# Substitutions in a minibinder against deoxyribose-phosphate aldolase

The starting design was a 63-residue minibinder that rested its first and third helices, along with several loops, against deoxyribose-phosphate aldolase from Thermosynechococcus vestitus.

Target: MTEHDLFDLAPYIDHTQLDPLATRADIERCCGEAEQWKFAAVCVMPVWVKTAVQLLHRTPVKVCTVIGFPSGAHTSSTKLYEAQEAVDSGATELDVVINLGWLKEGNSEAVYRDIAQICAETGVTVKAILETTVLTEEEKQLAVDICLDAGVAFLKTSTGWRGGATVADVRLLKRLSRDRVGIKASGGIRTREQALELINAGATRLGTSRSLDLMQV

Starting design: MIDLNALSPEEQYEVIYEALKEYFAESEWGRENGNEDGEVDLNKVPDDEYFAAFRELFPQLFR

Predicted structure:
């Protein structure tokens, strides 16, 4: 237990286990750690949502999963089905990867419909993963505008598969969204100082598998 | 003094942001870069100065 006066990072943290090789034991450890430290959520692959919900349903720890992850290139109907199934299984937050190819060719309507239907049909917190490291500034502006119109609750920087959050990108997303939505920073967050820099930049959620390292004094 | 740990992350962001606005408005940087009303655009503050100010205003976060 941390001493009083230490700034508590736990309410920011989505404690993450997305390794495709993860076993039930790994999920149980992830959930146990999140309960012990009172993290905001766990973030697990869809196949593990029911398990995480069973372990955490009597706690305030939320269950988040990823949709169309990591590529974003799944069909929109597949993403919608995956999202609905996850919510039926008990997930209350969804991290949805946008279609990056459609974004890069300027097909704003397709990117919008892909995300908006998930927001409308599920009614839960949706965080749009933009994969900022592979976008130009113009593409980031377009993606932000689309996702705001679609009704997301958060913009999330990264899958972690193509690099991770930067202070510059978090500050940019905060500016582009005009503070209308939350920012989740993810990918490569391993130290308390990195976490504090991202919080200062405007992140109110942090996705990390190294959460215990962040809790060190 | 505000107990930041009693606030949600969203409330903490608001407190931190407003403190940084005041900090830079009263700083040498703010006098050189602010508008006629003394308002500053935090988006124009270089990253290193922005984080250094954060550390100065909220040293308890770094203990």
């Amino acid at each position: 237990m941390t001493e009083h006066d230490l700034f508590d990072l736990a309410p920011y943290i989505d404690h993450t286990q997305l390794d495709p090789l993860a076993t039930r034991a790994d999920i149980e450890r992830c959930c146990g750690e999140a309960e012990q430290w009172k993290f905001a959520a766990v973030c697990v692959m869809p196949v593990w949502v029911k398990t995480a919900v069973q372990l955490l349903h009597r706690t305030p720890v939320k269950v988040c999963t990823v949709i169309g992850f990591p590529s974003g290139a799944h069909t929109s109907s597949t993403k919608l089905y995956e999202a609905q199934e996850a919510v039926d299984s008990g997930a209350t937050e969804l991290d949805v990867v946008i279609n990056l190819g459609w974004l890069k060719e300027g097909n704003s309507e397709a990117v919008y419909r892909d995300i908006a239907q998930i927001c409308a049909e599920t009614g839960v917190t949706v965080k749009a993963i933009l994969e900022t490291t592979v976008l130009t500034e113009e593409e980031k502006q377009l993606a932000v505008d689309i996702c705001l119109d679609a009704g997301v609750a958060f913009l999330k920087t990264s899958t972690g598969w193509r690099g991770g959050a930067t202070v510059a990108d978090v500050r940019l997303l905060k500016r582009l969204s005009r503070d209308r939505v939350g920012i989740k920073a993810s990918g490569g967050i391993r130290t308390r100082e990195q976490a504090l820099e991202l919080i200062n930049a405007g992140a109110t959620r942090l996705g990390t598998s190294r959460s215990l390292d962040l809790m060190q004094v | 003094m505000i107990d930041l740990n009693a606030l949600s992350p969203e409330e903490q962001y608001e407190v931190i942001y407003e403190a940084l606005k005041e900090y830079f408005a009263e700083s040498e940087w703010g006098r050189e870069n602010g508008n006629e009303d003394g308002e500053v655009d935090l988006n124009k503050v270089p990253d290193d100065e922005y984080f250094a100010a954060f550390r100065e205003l909220f040293p308890q976060l770094f203990r």

The binder's opening loop and helix 1 covered target F7, P11 and Y12. Helix 3 lay along target L196, E197 and N200, flanked by salt bridges to target R171 and E193. Every structure and binding effect described here was predicted by computation, not measured. Each candidate was built on the working design, the best so far, and compared with it.

## I16F

In helix 1, binder I16 only grazed target N200. Phenylalanine ranked far higher, and I16F entered the working design. The ring settled against target I199, probably burying a hydrophobic surface that isoleucine could not reach.

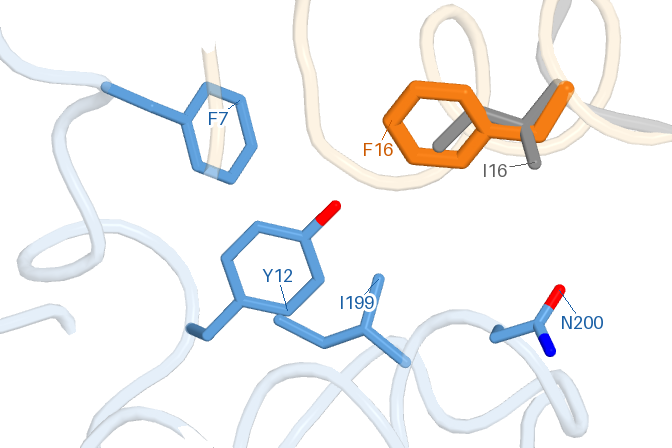
I16F near target F7, Y12, I199 and N200, with the old side chain gray, the new one orange and target residues blue. In every panel, a dashed line is a polar contact in that particular model; a bond that most other predictions lack is treated as absent in the text.

## Q12N/L20K

On the same helix, binder Q12 touched target F7 and Y12, hydrogen-bonding to the latter, while binder L20 hardly reached target N200. The pair was predicted to be helpful and was carried forward. N12 kept the hydrogen bond, and K20 bonded to both backbone and side chain of target N200, which also gained a bond to the backbone of binder Y50. A polar partner plausibly suited that asparagine better, though neither substitution was tested alone.

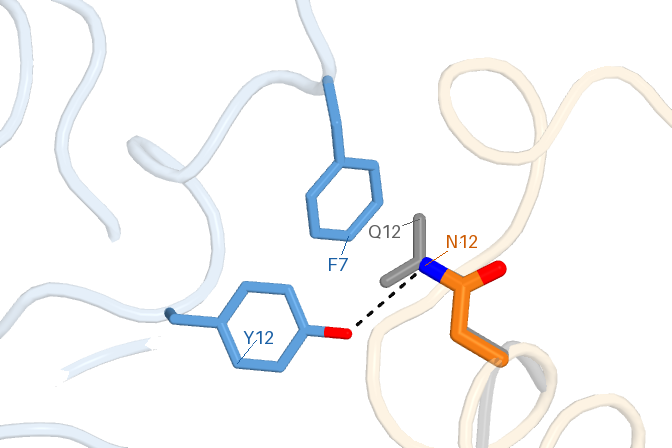
Q12N beside target F7 and Y12.

## V45Y/F51T

Binder V45, in a loop, held target R171 through its backbone, and F51 in helix 3 lay across target E193, E197 and N200. This candidate was inferior by the score. Y45 preserved the backbone bond, but T51 reached only target E197. Threonine may have been too short, and its branched shape is generally less comfortable in helices, although the tyrosine could also have contributed.

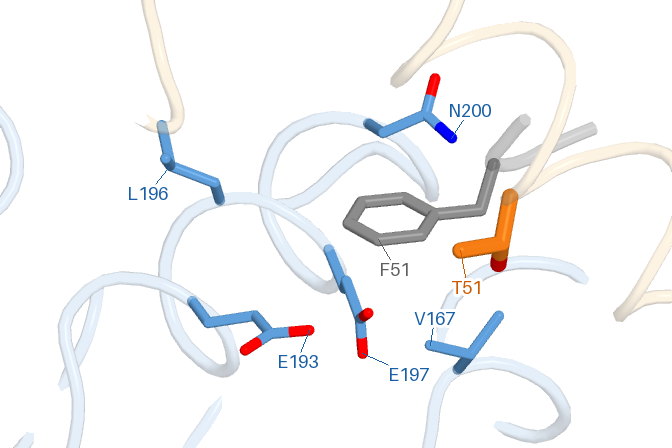
F51T with target V167, E193, L196, E197 and N200.

## P9N/Y50Q

Binder P9 in helix 1 nestled against target P11, Y12 and T204, while Y50 in helix 3 leaned on target R171 and N200. Replacing both was predicted to be harmful. N9 added hydrogen bonds to the target backbone and Q50 bonded to target R171, but binder L42 and V45 lost their backbone bonds to that arginine. The new bonds apparently did not repay the loss of those anchors or of proline's rigidity.

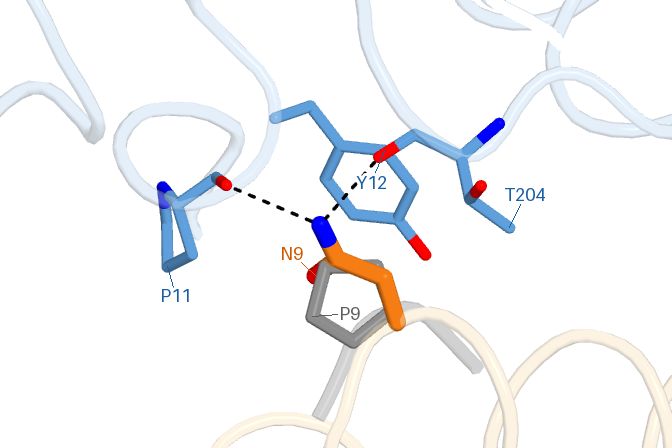
P9N against target P11, Y12 and T204.

## L4R

Binder L4, in the opening loop, rested on target F7. With arginine there, the candidate ranked lower. R4 still met the same ring, but a charged, flexible side chain was probably a poorer cover for it than leucine.

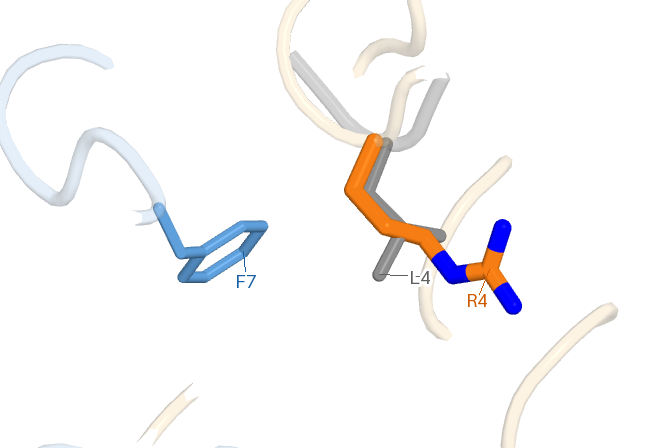
L4R next to target F7.

## N12R/K20A

In helix 1, binder N12 hydrogen-bonded to target Y12, and binder K20 to target N200. The score placed this candidate below the working design. R12 contacted target F7 and Y12 and bonded to the backbone of target D8, whereas A20 made no lasting contact. Target N200 lost its bonds to binder positions 20 and 50, a likely source of the decline.

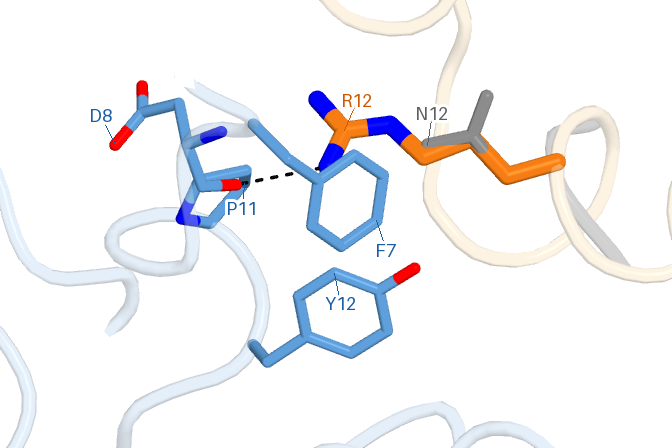
N12R among target F7, D8, P11 and Y12.

## Y50D/F51T

The neighboring binder rings Y50 and F51 together covered target R171, E193, E197 and N200. Exchanging them was predicted to be slightly harmful. D50 still touched target R171 and hydrogen-bonded to target N200, while T51 again met only target E197. A new salt bridge from binder R55 to that glutamate may have partly offset the lost aromatic surface.

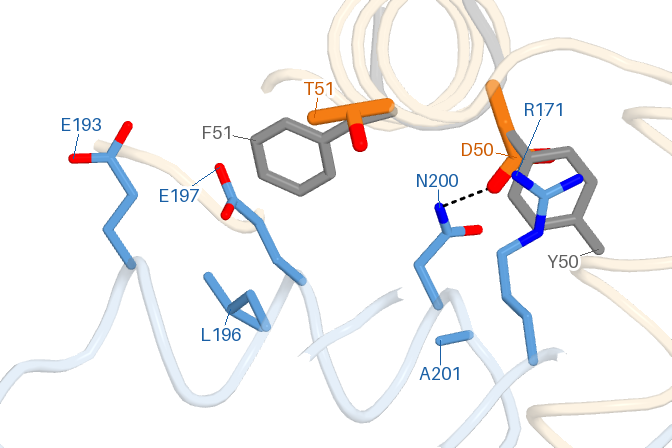
Y50D/F51T facing target R171, E193, L196, E197, N200 and A201.

## F54Y/R55T

In helix 3, binder F54 sat against target L196 and N200, and binder R55 formed a salt bridge with target E193. The candidate ranked far lower. Y54 hydrogen-bonded to the backbone of target L196, T55 had no stable partner, and binder Y50 lost hold of target N200. Either the added hydroxyl or the missing salt bridge could have been responsible.

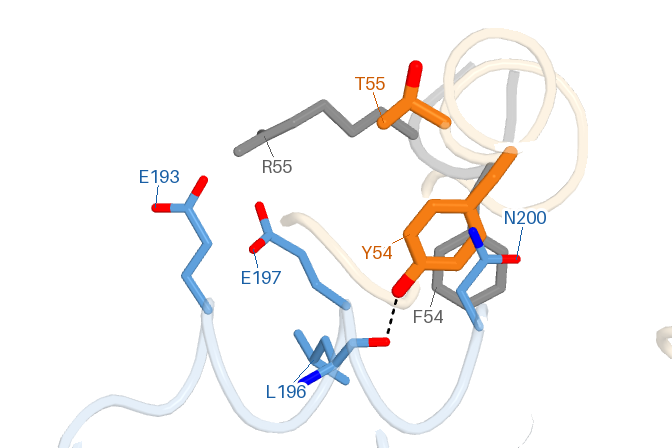
F54Y/R55T with target E193, L196, E197 and N200.

## L4S/F54Y

Binder L4 covered target F7, and binder F54 covered target L196 and N200. This combination was far inferior by the score. S4 stayed in touch with target F7, but Y54 shifted from target L196 toward E197, and binder F16 lost target I199. Two large declines sharing F54Y suggested that the site accommodated a hydroxyl poorly, although tyrosine was never tried by itself.

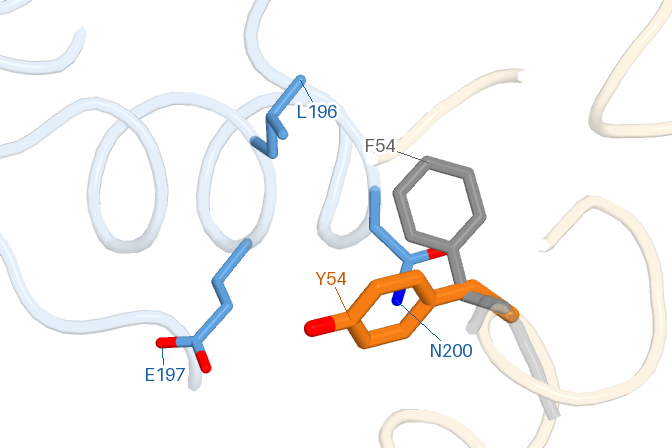
F54Y beside target L196, E197 and N200.

## N35D/F51Q

Binder N35 lay in a loop without persistent target contact, while F51 spanned target E193, E197 and N200. The candidate was slightly superior by the score and became the working design. D35 remained unengaged. Q51 hydrogen-bonded to target N200 and the backbone of target E197, although binder F54 lost contact with target L196. A long, polar side chain may have suited this patch, but the small gain belonged to the pair.

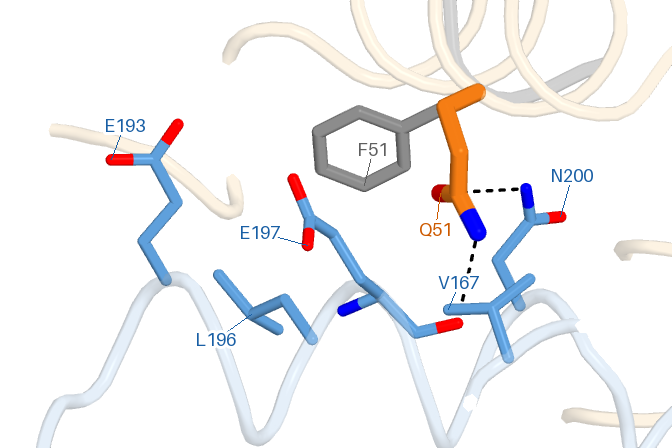
F51Q near target V167, E193, L196, E197 and N200.

## Y50E

Binder Y50 lay against target R171 and N200, with a backbone bond to the latter. Glutamate was predicted to be harmless but offered no gain, so tyrosine stayed. E50 touched target R171 and hydrogen-bonded to target N200, suggesting that the ring was dispensable when both partners remained engaged.

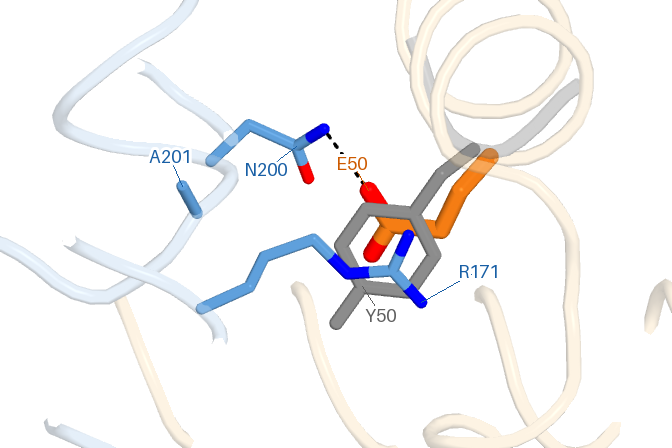
Y50E with target R171, N200 and A201.

## D47M/Q51M

In helix 3, binder D47 paired with the charge of target R171, and binder Q51 hydrogen-bonded to target E197 and N200. The candidate ranked about level and was not adopted. M47 contacted target V167, A168 and R171, and M51 met target V167 and E197. Added hydrophobic contact perhaps balanced the lost polar bonds.

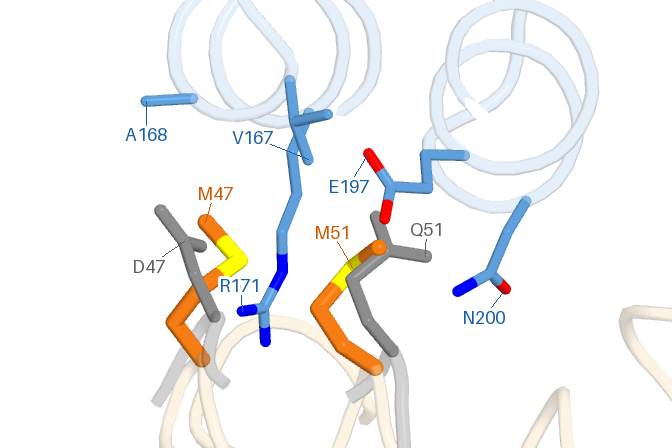
D47M/Q51M among target V167, A168, R171, E197 and N200.

## N5D/N12R

Binder N5, in the opening loop, bonded to the backbone of target L6 and D8, while binder N12 engaged target F7 and Y12. The score was essentially unchanged, and the working design stood. Both new residues bonded to the backbone of target D8, but the bond to target L6 disappeared. Tolerance of R12 here pointed toward K20A as the likelier liability in N12R/K20A.

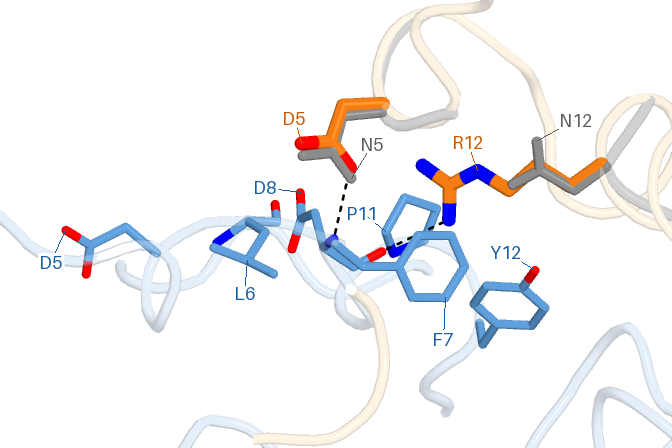
N5D/N12R alongside target D5, L6, F7, D8, P11 and Y12.

## L4W/P46D

Of these two binder loop residues, L4 contacted target F7 and P46 merely brushed target R171. Together the substitutions were predicted to be harmful. W4 and D46 kept the same partners, but binder N5 lost contact with target F7. Tryptophan may have crowded that site, or removing proline may have loosened the other loop.

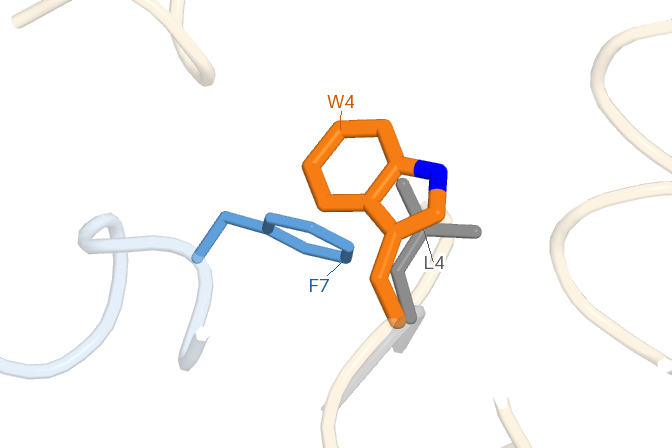
L4W against target F7.

## F54N

In the working design, binder F54 rested on target N200. Asparagine ranked far lower. N54 still touched that residue, but hydrogen bonds to it from binder K20 and Y50 were lost. The phenyl ring probably supported the surrounding interface in a way a small polar group could not.

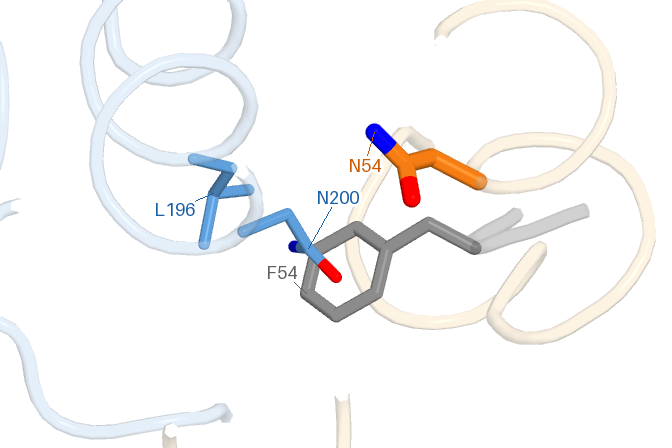
F54N near target L196 and N200.

## The final design

The best design was the N35D/F51Q candidate, which carried Q12N/I16F/L20K/N35D/F51Q in all. It ranked far higher than the start, and its interface was predicted with confidence.

Final design: MIDLNALSPEENYEVFYEAKKEYFAESEWGRENGDEDGEVDLNKVPDDEYQAAFRELFPQLFR

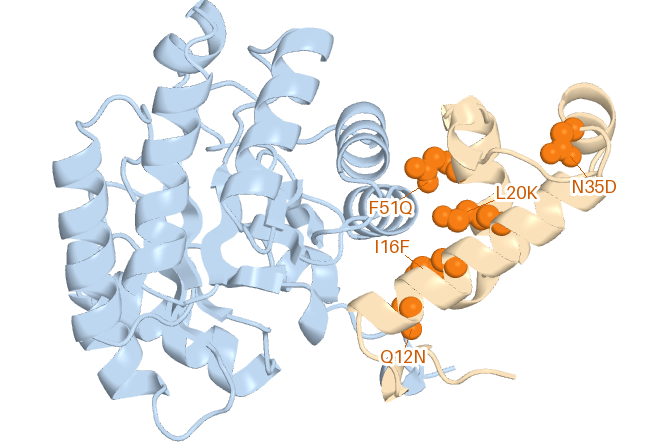
The final complex, with the target pale blue, the binder pale orange and side chains that differ from the start as orange spheres.

## What this target wants from a binder

The predictions favored phenylalanine at binder position 16, against target I199, and at position 54, beside target N200, with leucine at position 4 over target F7. Around target N200 they favored long hydrogen-bonding side chains, binder K20 and Q51, though each arrived with a second substitution. The binder's loop backbone at positions 42 and 45 held target R171, while binder D47 and R55 supplied the flanking salt bridges.

There was room for glutamate at binder position 50, paired methionines at 47 and 51, and N5D/N12R. The predictions disfavored asparagine at 54 and arginine at 4 and, on evidence from pairs only, tyrosine at 54, threonine at 51, alanine at 20, serine or tryptophan at 4, and P9N/Y50Q. New hydrogen bonds alone did not ensure a higher rank, particularly when existing anchors on target N200 or R171 were lost.